The target is a TfoX/Sxy family protein from Hyphomicrobiales.

Target sequence: MAVSKEFAECLREQFSVVPGSETRRMFGGVGVFRHGLMYALGTSGGRLAFKTDSETIPAFEAAHCEEWIHTRANGTTARMGYWYAPDYILDDPEAFEKWAFEAYVTAVRADSRKPAGKRKLK

Starting minibinder sequence: MSRRKRRLIREVKEEVRKLKERIEEDAKDLLEDVRDSLAEMIEEGRESDLSYFKYWFEEYVEYYKEETKKQLRDLVDRLIKMIKKAEKQ

In silico complex, binder last:
Amino acid sequence: MAVSKEFAECLREQFSVVPGSETRRMFGGVGVFRHGLMYALGTSGGRLAFKTDSETIPAFEAAHCEEWIHTRANGTTARMGYWYAPDYILDDPEAFEKWAFEAYVTAVRADSRKPAGKRKLK
Amino acid sequence: MSRRKRRLIREVKEEVRKLKERIEEDAKDLLEDVRDSLAEMIEEGRESDLSYFKYWFEEYVEYYKEETKKQLRDLVDRLIKMIKKAEKQ
């Protein structure tokens, strides 16, 4: 079940508040990238999720967000390290930018832990 | 070998089989997602997006590896507890 091109375009427009962001349809969803790092995604169900780690998850919990649990066609589930965005930011560009940029910072932290030959950022 | 030990061995084998089948199904589903996504990119002439595709695929694989490691460790821990509990009876 592929995500609609309309949803992908909506995400492209929303993420314009984080300069340098690019959206690409793949894997039945939308990947959101900045400087070669993926930091957010649109699910096949039309929902937005941000990359998280132990530093950011408490803020998602405080906002009563849900963890995105990927359910495969065979019914199995996987925890991908992404949490759904708070609903209120979808209509609040300043909040959206803050949450999105924090997710990008999370992607930067993850990249910094990779071996030097595998990092996207120098 | 006693009937109790044979039953315990069957339980161990069954739990191992369940995880093996789940891992095989997960790998199959991932490869189908790869096939379908790449086919769509080819049909739409989006070969310039292959580096983004590879990035997401590598993240997916890394996550899958870590989940599989956890599942394997958790299974063995559960099986050991099951065997030790059976020996106390």

Every structure and effect described here is computed rather than measured.

## Design 1

Is the binder carrying p.Glu44Asn, p.Tyr52Phe and p.Glu59Arg expected to bind more tightly than the parent sequence, here the starting minibinder?

Prediction: No, far less tightly. In the parent, Glu44 on helix 2 forms salt bridges with target Lys5 and Arg25. On helix 3, binder Tyr52 hydrogen-bonds to target Glu22, and binder Glu59 pairs with target Lys51 and Lys114. The replacements remove an acid, delete a hydroxyl and put a positive charge beside lysines. Any of these could hurt, and the variant has no reliable pose.

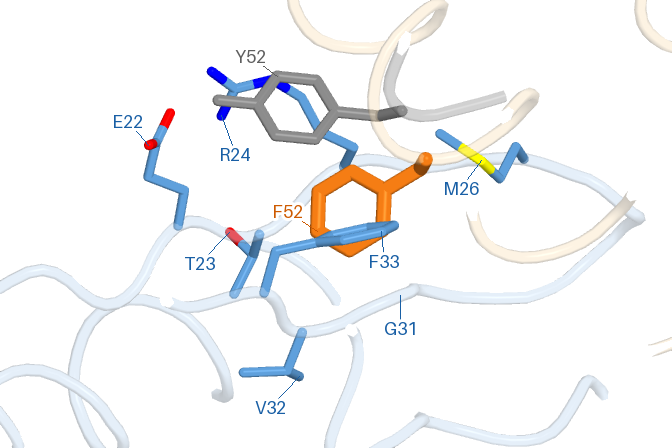
The p.Tyr52Phe replacement, laid onto the parent's pose near target Glu22, Arg24 and Phe33, with the old side chain gray, the new one orange and target residues blue. Here and below, any dashes link polar atoms that lie close in one sampled model; some don't hold up in repeat predictions, and the text doesn't count them.

## Design 2

Is predicted binding gained or reduced with p.Glu40His?

Prediction: Greatly reduced. Binder Glu40, on helix 2, forms a salt bridge with target Arg25. Histidine is mostly neutral and cannot supply the negative charge, which may explain why the complex is no longer modelled with confidence.

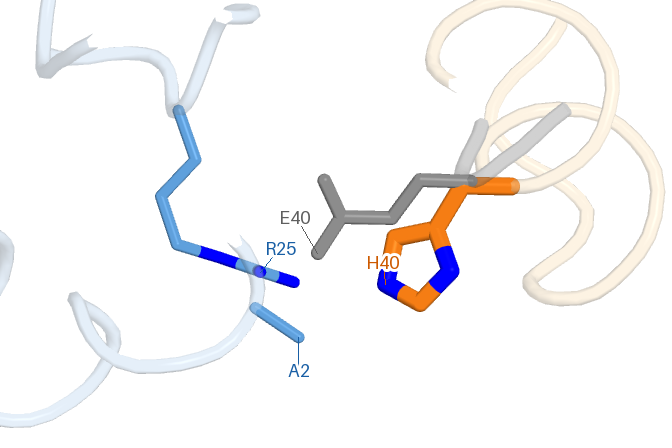
The p.Glu40His replacement beside target Ala2 and Arg25.

## Design 3

Do p.Glu25His, p.Met41Glu and p.Tyr52Lys compromise predicted binding relative to the parent sequence?

Prediction: Yes, severely. On the binder, Glu25 only grazes target Asn74, Met41 rests against target Met26, and Tyr52 lies against target Arg24 and Phe33. The replacements put an acid at a nonpolar contact and a lysine near an arginine. Both are plausible liabilities, but the changes come together and no dependable pose emerges.

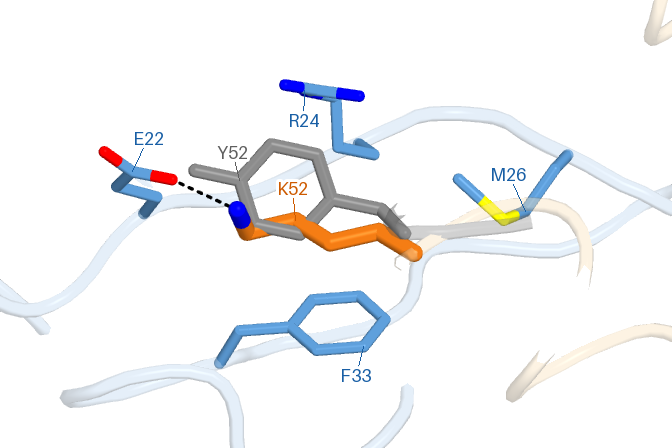
The p.Tyr52Lys replacement among target Glu22, Arg24, Met26 and Phe33.

## Design 4

Is modelled binding to the target diminished in the p.Glu40Tyr variant?

Prediction: Yes, sharply diminished. Tyrosine offers a ring and a hydroxyl in place of the binder's salt bridge to target Arg25, and the binding arrangement becomes uncertain. Histidine and tyrosine each give a large setback here, suggesting that the position needs its negative charge, or has little room for a ring.

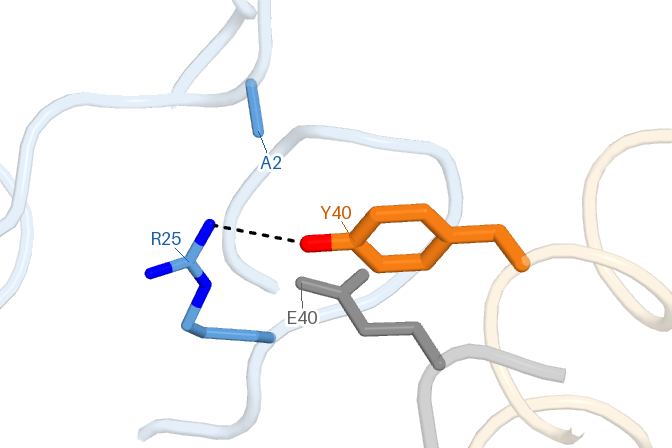
The p.Glu40Tyr replacement near target Ala2 and Arg25.

## Design 5

After p.Asp29Asn, p.Ser37Met and p.Asp49Tyr, is the binder expected to bind worse than the parent sequence?

Prediction: Yes, much worse. On binder helix 2, Asp29 hydrogen-bonds to target Asn74, and Ser37 to the backbone of target Phe27. Binder Asp49, on helix 3, forms a salt bridge with target Arg24. Asparagine can still hydrogen-bond, but methionine lacks serine's hydroxyl and tyrosine lacks aspartate's charge. The variant cannot be placed confidently, and the individual effects remain unknown.

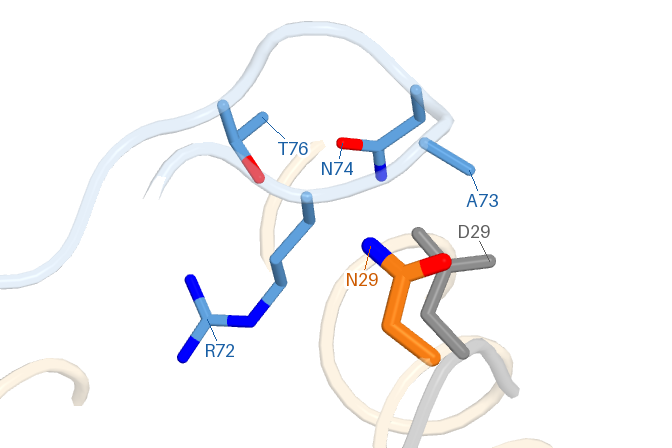
The p.Asp29Asn replacement, laid onto the parent's pose near target Arg72, Ala73, Asn74 and Thr76.

## Design 6

Is the variant with p.Tyr52Lys, p.Tyr55Gln and p.Trp56Phe predicted to be worse at binding than the parent sequence?

Prediction: Yes, far worse. These aromatic residues line binder helix 3. Tyr52 and Tyr55 both touch target Phe33, while Trp56 nestles among target Met26, Phe27, Val30, Gly31, Met38 and Leu41. Making two rings polar chains and shrinking the third probably strips away much of the nonpolar fit, although no trustworthy pose is available to show it.

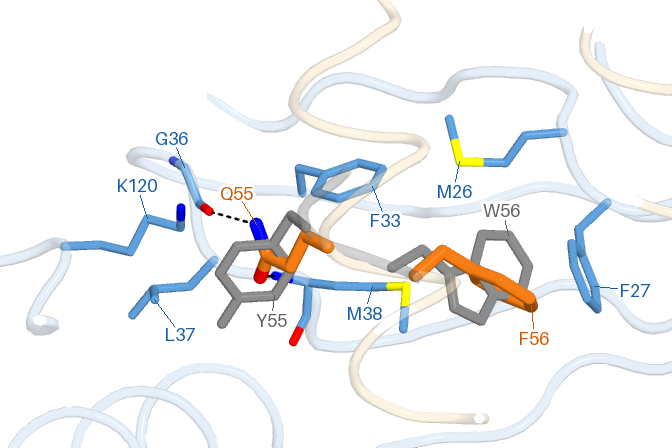
The p.Trp56Phe and p.Tyr55Gln replacements near target Met26, Phe27, Phe33 and Met38.

## Design 7

Is the p.Phe57Asn variant expected to hold the target more tightly than the parent sequence does?

Prediction: No, much less tightly. Phe57, on helix 3, is among the binder residues gathered around target Phe27. Small, polar asparagine is a poor partner for that ring and may also weaken packing between the binder's own helices. The prediction settles on no convincing complex.

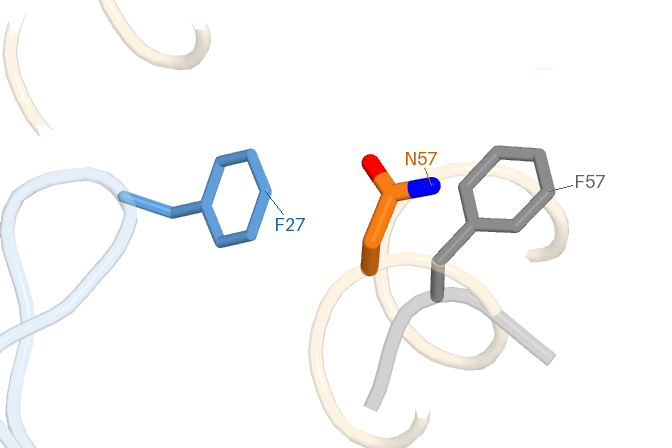
The p.Phe57Asn replacement beside target Phe27.

## Design 8

Is computed binding gained or reduced with p.Tyr55Phe?

Prediction: Neither; it is about the same. At binder position 55, phenylalanine keeps the contacts with target Phe33, Leu37, Met38 and Lys120, giving up only Gly36. Elsewhere, binder Asp26 gains a hydrogen bond to target Asn74, and binder Asp29 one to the backbone of target Ala73. The ring appears to do the work here, with the hydroxyl dispensable. The replacement is not carried forward.

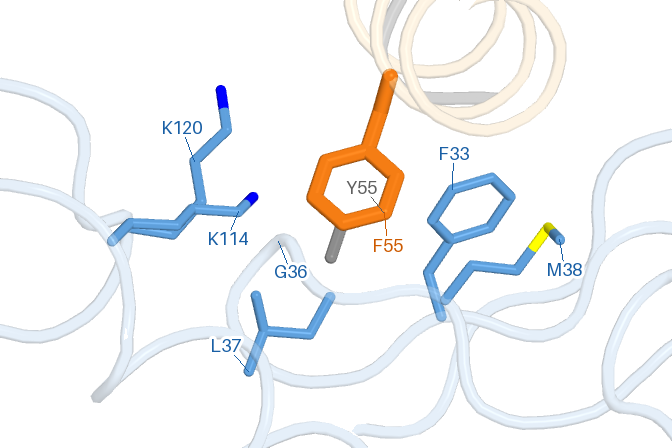
The p.Tyr55Phe replacement among target Phe33, Gly36, Leu37, Met38 and Lys120.

## Design 9

Do p.Glu44Gln, p.Phe53Asp and p.Tyr55His compromise modelled binding relative to the parent sequence?

Prediction: Yes, heavily. Glutamine lacks the charge with which binder Glu44 engages target Lys5 and Arg25. Aspartate puts an acid where binder Phe53 meets target Phe27, and histidine offers a smaller, more polar ring to target Phe33 and Met38. Each could contribute to the loss of a well-defined pose.

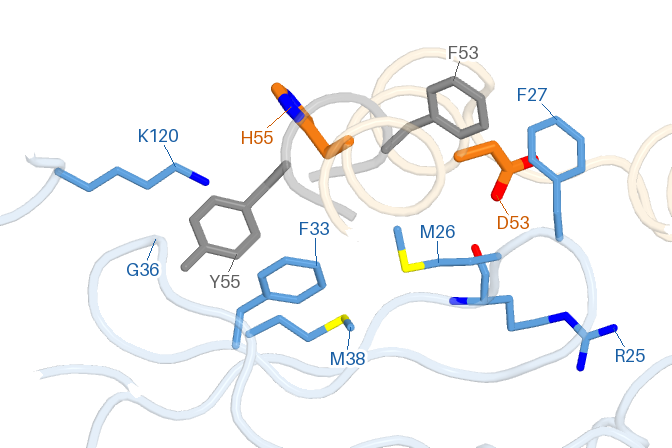
The p.Tyr55His and p.Phe53Asp replacements near target Phe27, Phe33 and Met38.

## Design 10

Is predicted binding diminished in the variant with p.Phe57Leu, p.Glu59Ile and p.Tyr60Phe?

Prediction: Yes, greatly diminished. All lie on binder helix 3. Leucine keeps position 57 nonpolar but removes the ring beside target Phe27, and isoleucine cannot pair with target Lys51 or Lys114. Position 60, which touches target Met80, loses only a hydroxyl. The lost ring and charge are reasonable suspects, but neither is isolated and the pose is unresolved.

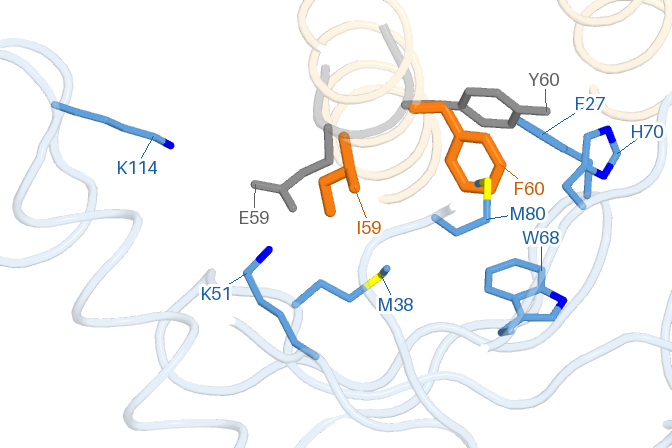
The p.Tyr60Phe and p.Glu59Ile replacements near target Phe27, Lys51, Met80 and Lys114.

## Design 11

Is the binder expected to bind worse after p.Tyr63Val than the parent sequence does?

Prediction: No, it binds far better. Tyr63, on binder helix 3, lies against target Ala78, Arg79 and Met80 and hydrogen-bonds to the backbone of the latter two. Valine keeps only the Met80 contact. However, binder Glu67 now reaches target Ala78 and forms a salt bridge with target Arg72, while binder Asp26 gains a hydrogen bond to target Asn74. A compact nonpolar side chain may let this part of the target settle closer. This variant becomes the parent sequence.

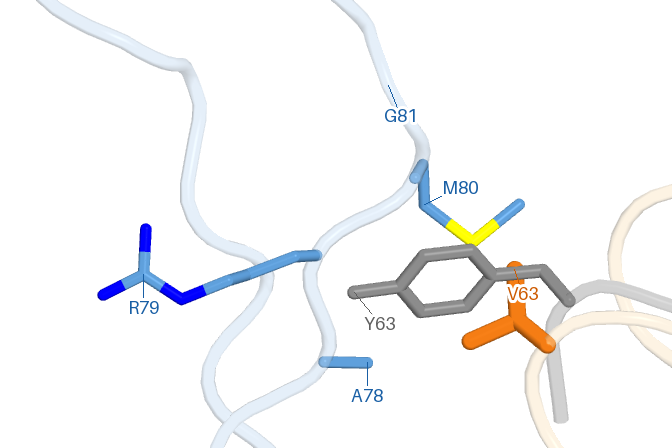
The p.Tyr63Val replacement beside target Ala78, Arg79 and Met80.

## Design 12

Is the p.Lys13Glu variant predicted to be worse at binding than the parent sequence?

Prediction: No, it is roughly equivalent. Position 13 is on binder helix 1, and neither lysine nor glutamate makes a lasting contact with the target. That probably explains why reversing the charge matters so little. The parent keeps Lys13.

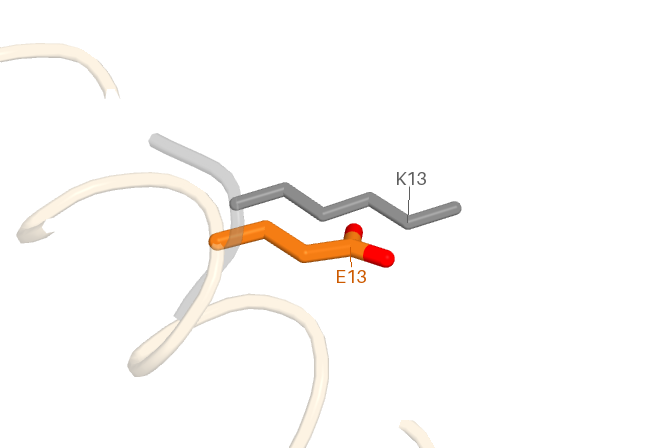
The p.Lys13Glu replacement, with no target residue close enough to be drawn.

## Design 13

Is the p.Glu59Met variant expected to bind more tightly than the parent sequence?

Prediction: No, less tightly. In this parent, binder Glu59 forms a salt bridge with target Lys51 and a hydrogen bond with target Tyr82. Methionine trades these for packing against target Met38, Met80 and Tyr82, and binder Trp56 picks up target Gly29. The added packing apparently does not repay the lost polar interactions. A preference for an acid also fits the earlier designs containing arginine or isoleucine here.

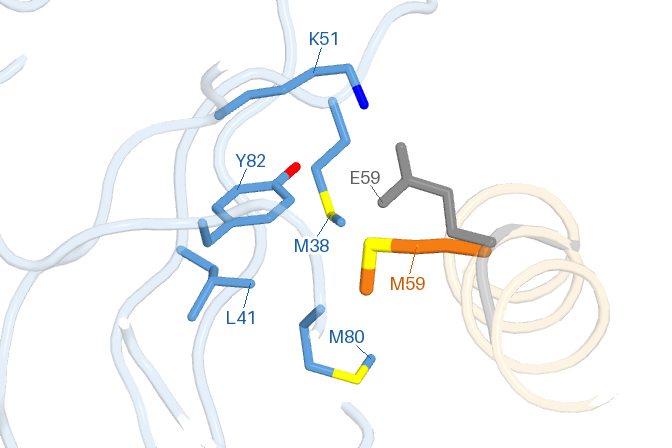
The p.Glu59Met replacement among target Met38, Lys51, Met80 and Tyr82.

## Design 14

Is modelled binding gained or reduced with p.Trp56Ile?

Prediction: Reduced. At binder position 56, isoleucine still touches target Met26, Phe27 and Met38 and adds Phe33, but no longer reaches Val30, Gly31 or Leu41. Binder Val34 and Tyr52 gain contacts with target Phe27 and Met26, respectively, while binder Glu59 loses its hydrogen bond to target Tyr82. Nonpolar character alone seems insufficient, as tryptophan's broad ring system fills the site more completely.

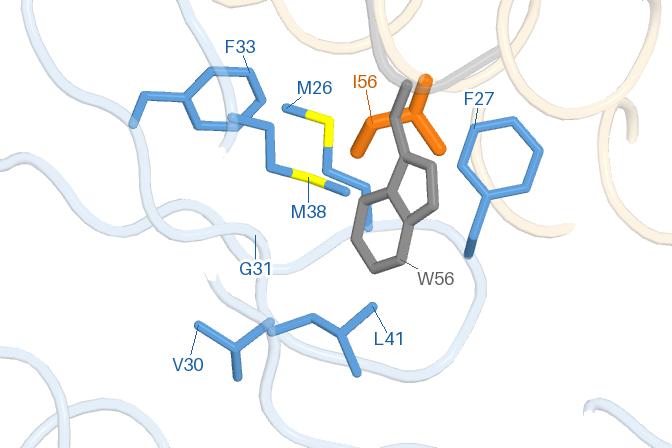
The p.Trp56Ile replacement among target Met26, Phe27, Val30, Gly31, Met38 and Leu41.

## Design 15

Do p.Glu43Arg, p.Tyr60Leu and p.Lys65Ser compromise predicted binding relative to the parent sequence?

Prediction: No, they bring a large improvement. Binder positions 43, on helix 2, and 65, in a loop, have no persistent target contact before or after. Tyr60 touches target Phe27 and Met80 in this parent, whereas leucine touches only Phe27.

Nearby, binder Val63 gains contact with target His70, and binder Glu59 packs against target Tyr82. Binder Asp26 exchanges hydrogen bonds to target Asn74 and Thr76 for one to the Ala73 backbone, and binder Met41 leaves target Met26. The smaller leucine may allow a better fit, but these mixed changes do not clearly explain the gain, and no replacement can take sole credit. All three are carried into the new parent sequence.

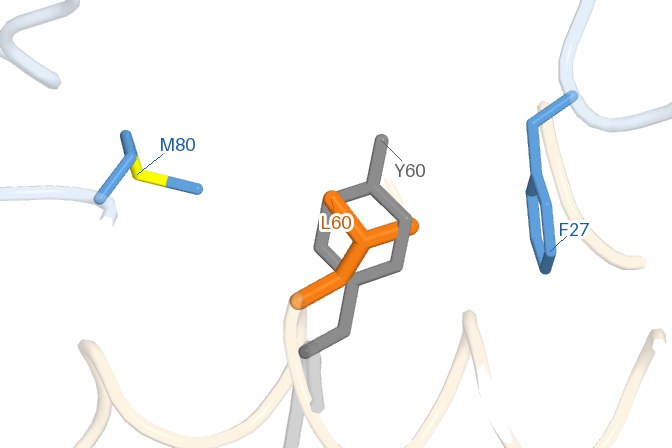
The p.Tyr60Leu replacement beside target Phe27 and Met80.

## Design 16

Is computed binding diminished in the p.Asp26Asn variant?

Prediction: No, it is essentially undiminished. Asp26, on binder helix 2, touches target Arg72 and Ala73 and hydrogen-bonds to the Ala73 backbone. Asparagine retains only the Arg72 contact, and binder Val63 loses touch with target His70 and Met80. These contacts, and the charge at position 26, seem to matter little here. The parent keeps Asp26.

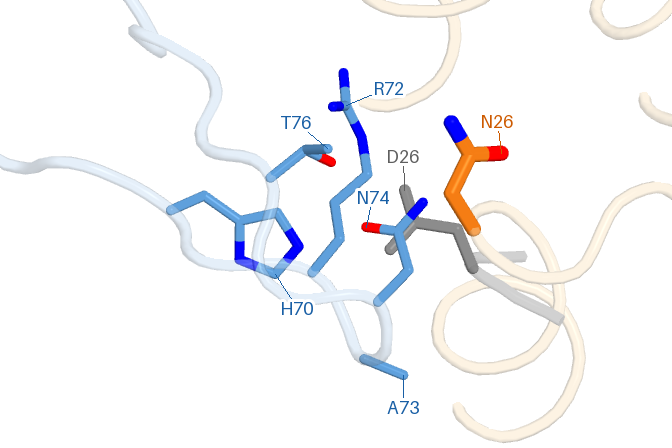
The p.Asp26Asn replacement near target His70, Arg72, Ala73 and Asn74.

## Design 17

After p.Leu30Trp, p.Tyr52Val and p.Val63Asn, is the binder expected to bind worse than the parent sequence?

Prediction: Yes, far worse. Binder Leu30, on helix 2, only brushes target Phe27, and tryptophan may crowd that space. Valine at binder position 52 can neither hydrogen-bond to target Glu22 nor lay a ring against Arg24 and Phe33. Asparagine makes binder position 63 polar where it meets target His70, Ala78 and Met80. No credible pose results, and the causes cannot be separated.

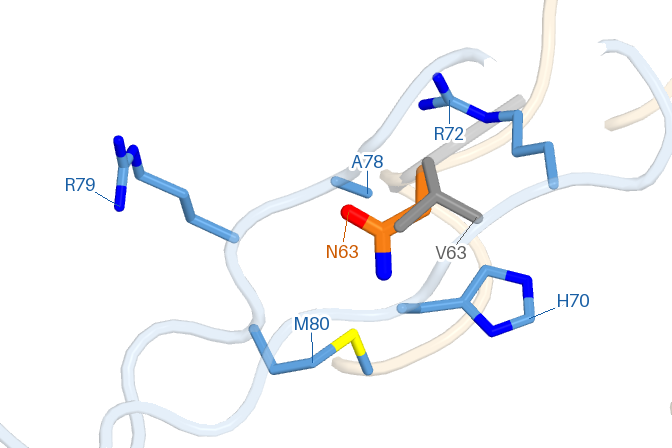
The p.Val63Asn replacement near target His70, Arg72, Ala78 and Met80.

## What the target asks of a binder

The best design overall is design 15, which carries p.Glu43Arg, p.Tyr60Leu, p.Tyr63Val and p.Lys65Ser. It has a confidently modelled interface and is predicted to bind far better than the starting minibinder.

Final sequence: MSRRKRRLIREVKEEVRKLKERIEEDAKDLLEDVRDSLAEMIREGRESDLSYFKYWFEELVEVYSEETKKQLRDLVDRLIKMIKKAEKQ

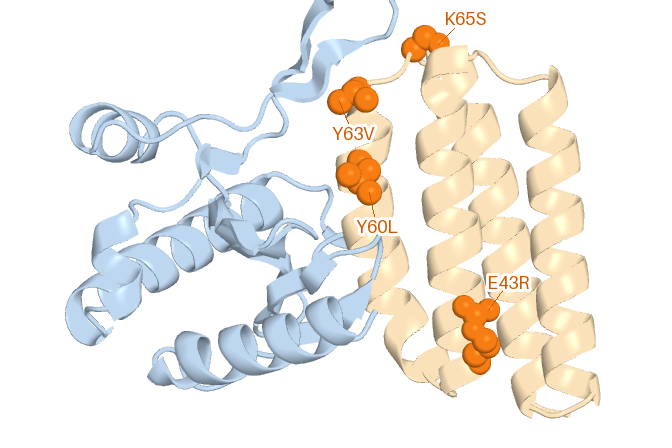
The final complex, with the target pale blue, the binder pale orange and side chains that differ from the start shown as orange spheres.

The predictions favor an aromatic core on binder helix 3. Trp56 fills the site around target Met26, Phe27, Val30, Met38 and Leu41, Phe53 meets target Phe27, and position 55 accepts tyrosine or phenylalanine against target Phe33. Phe57 is worth keeping, although it is not among the final contacts. Tyr52 also looks valuable, but it is only ever replaced alongside other residues.

Around this core, the predictions favor acids facing the target's basic residues. Single replacements support binder Glu40 opposite target Arg25, and binder Glu59 opposite target Lys51 and Tyr82. The evidence is less direct for binder Glu44 with target Lys5 and Arg25, binder Asp49 with target Arg24, and the hydrogen bond from binder Ser37 to the target Phe27 backbone.

Further along the binder, compact nonpolar side chains are favored: valine at 63 and, less certainly, leucine at 60. Positions 13 and 26 tolerate the replacements tried. The predictions argue against removing the acids at 40 and 59, shrinking Trp56, making the aromatic core polar or restoring the bulky tyrosine at 63.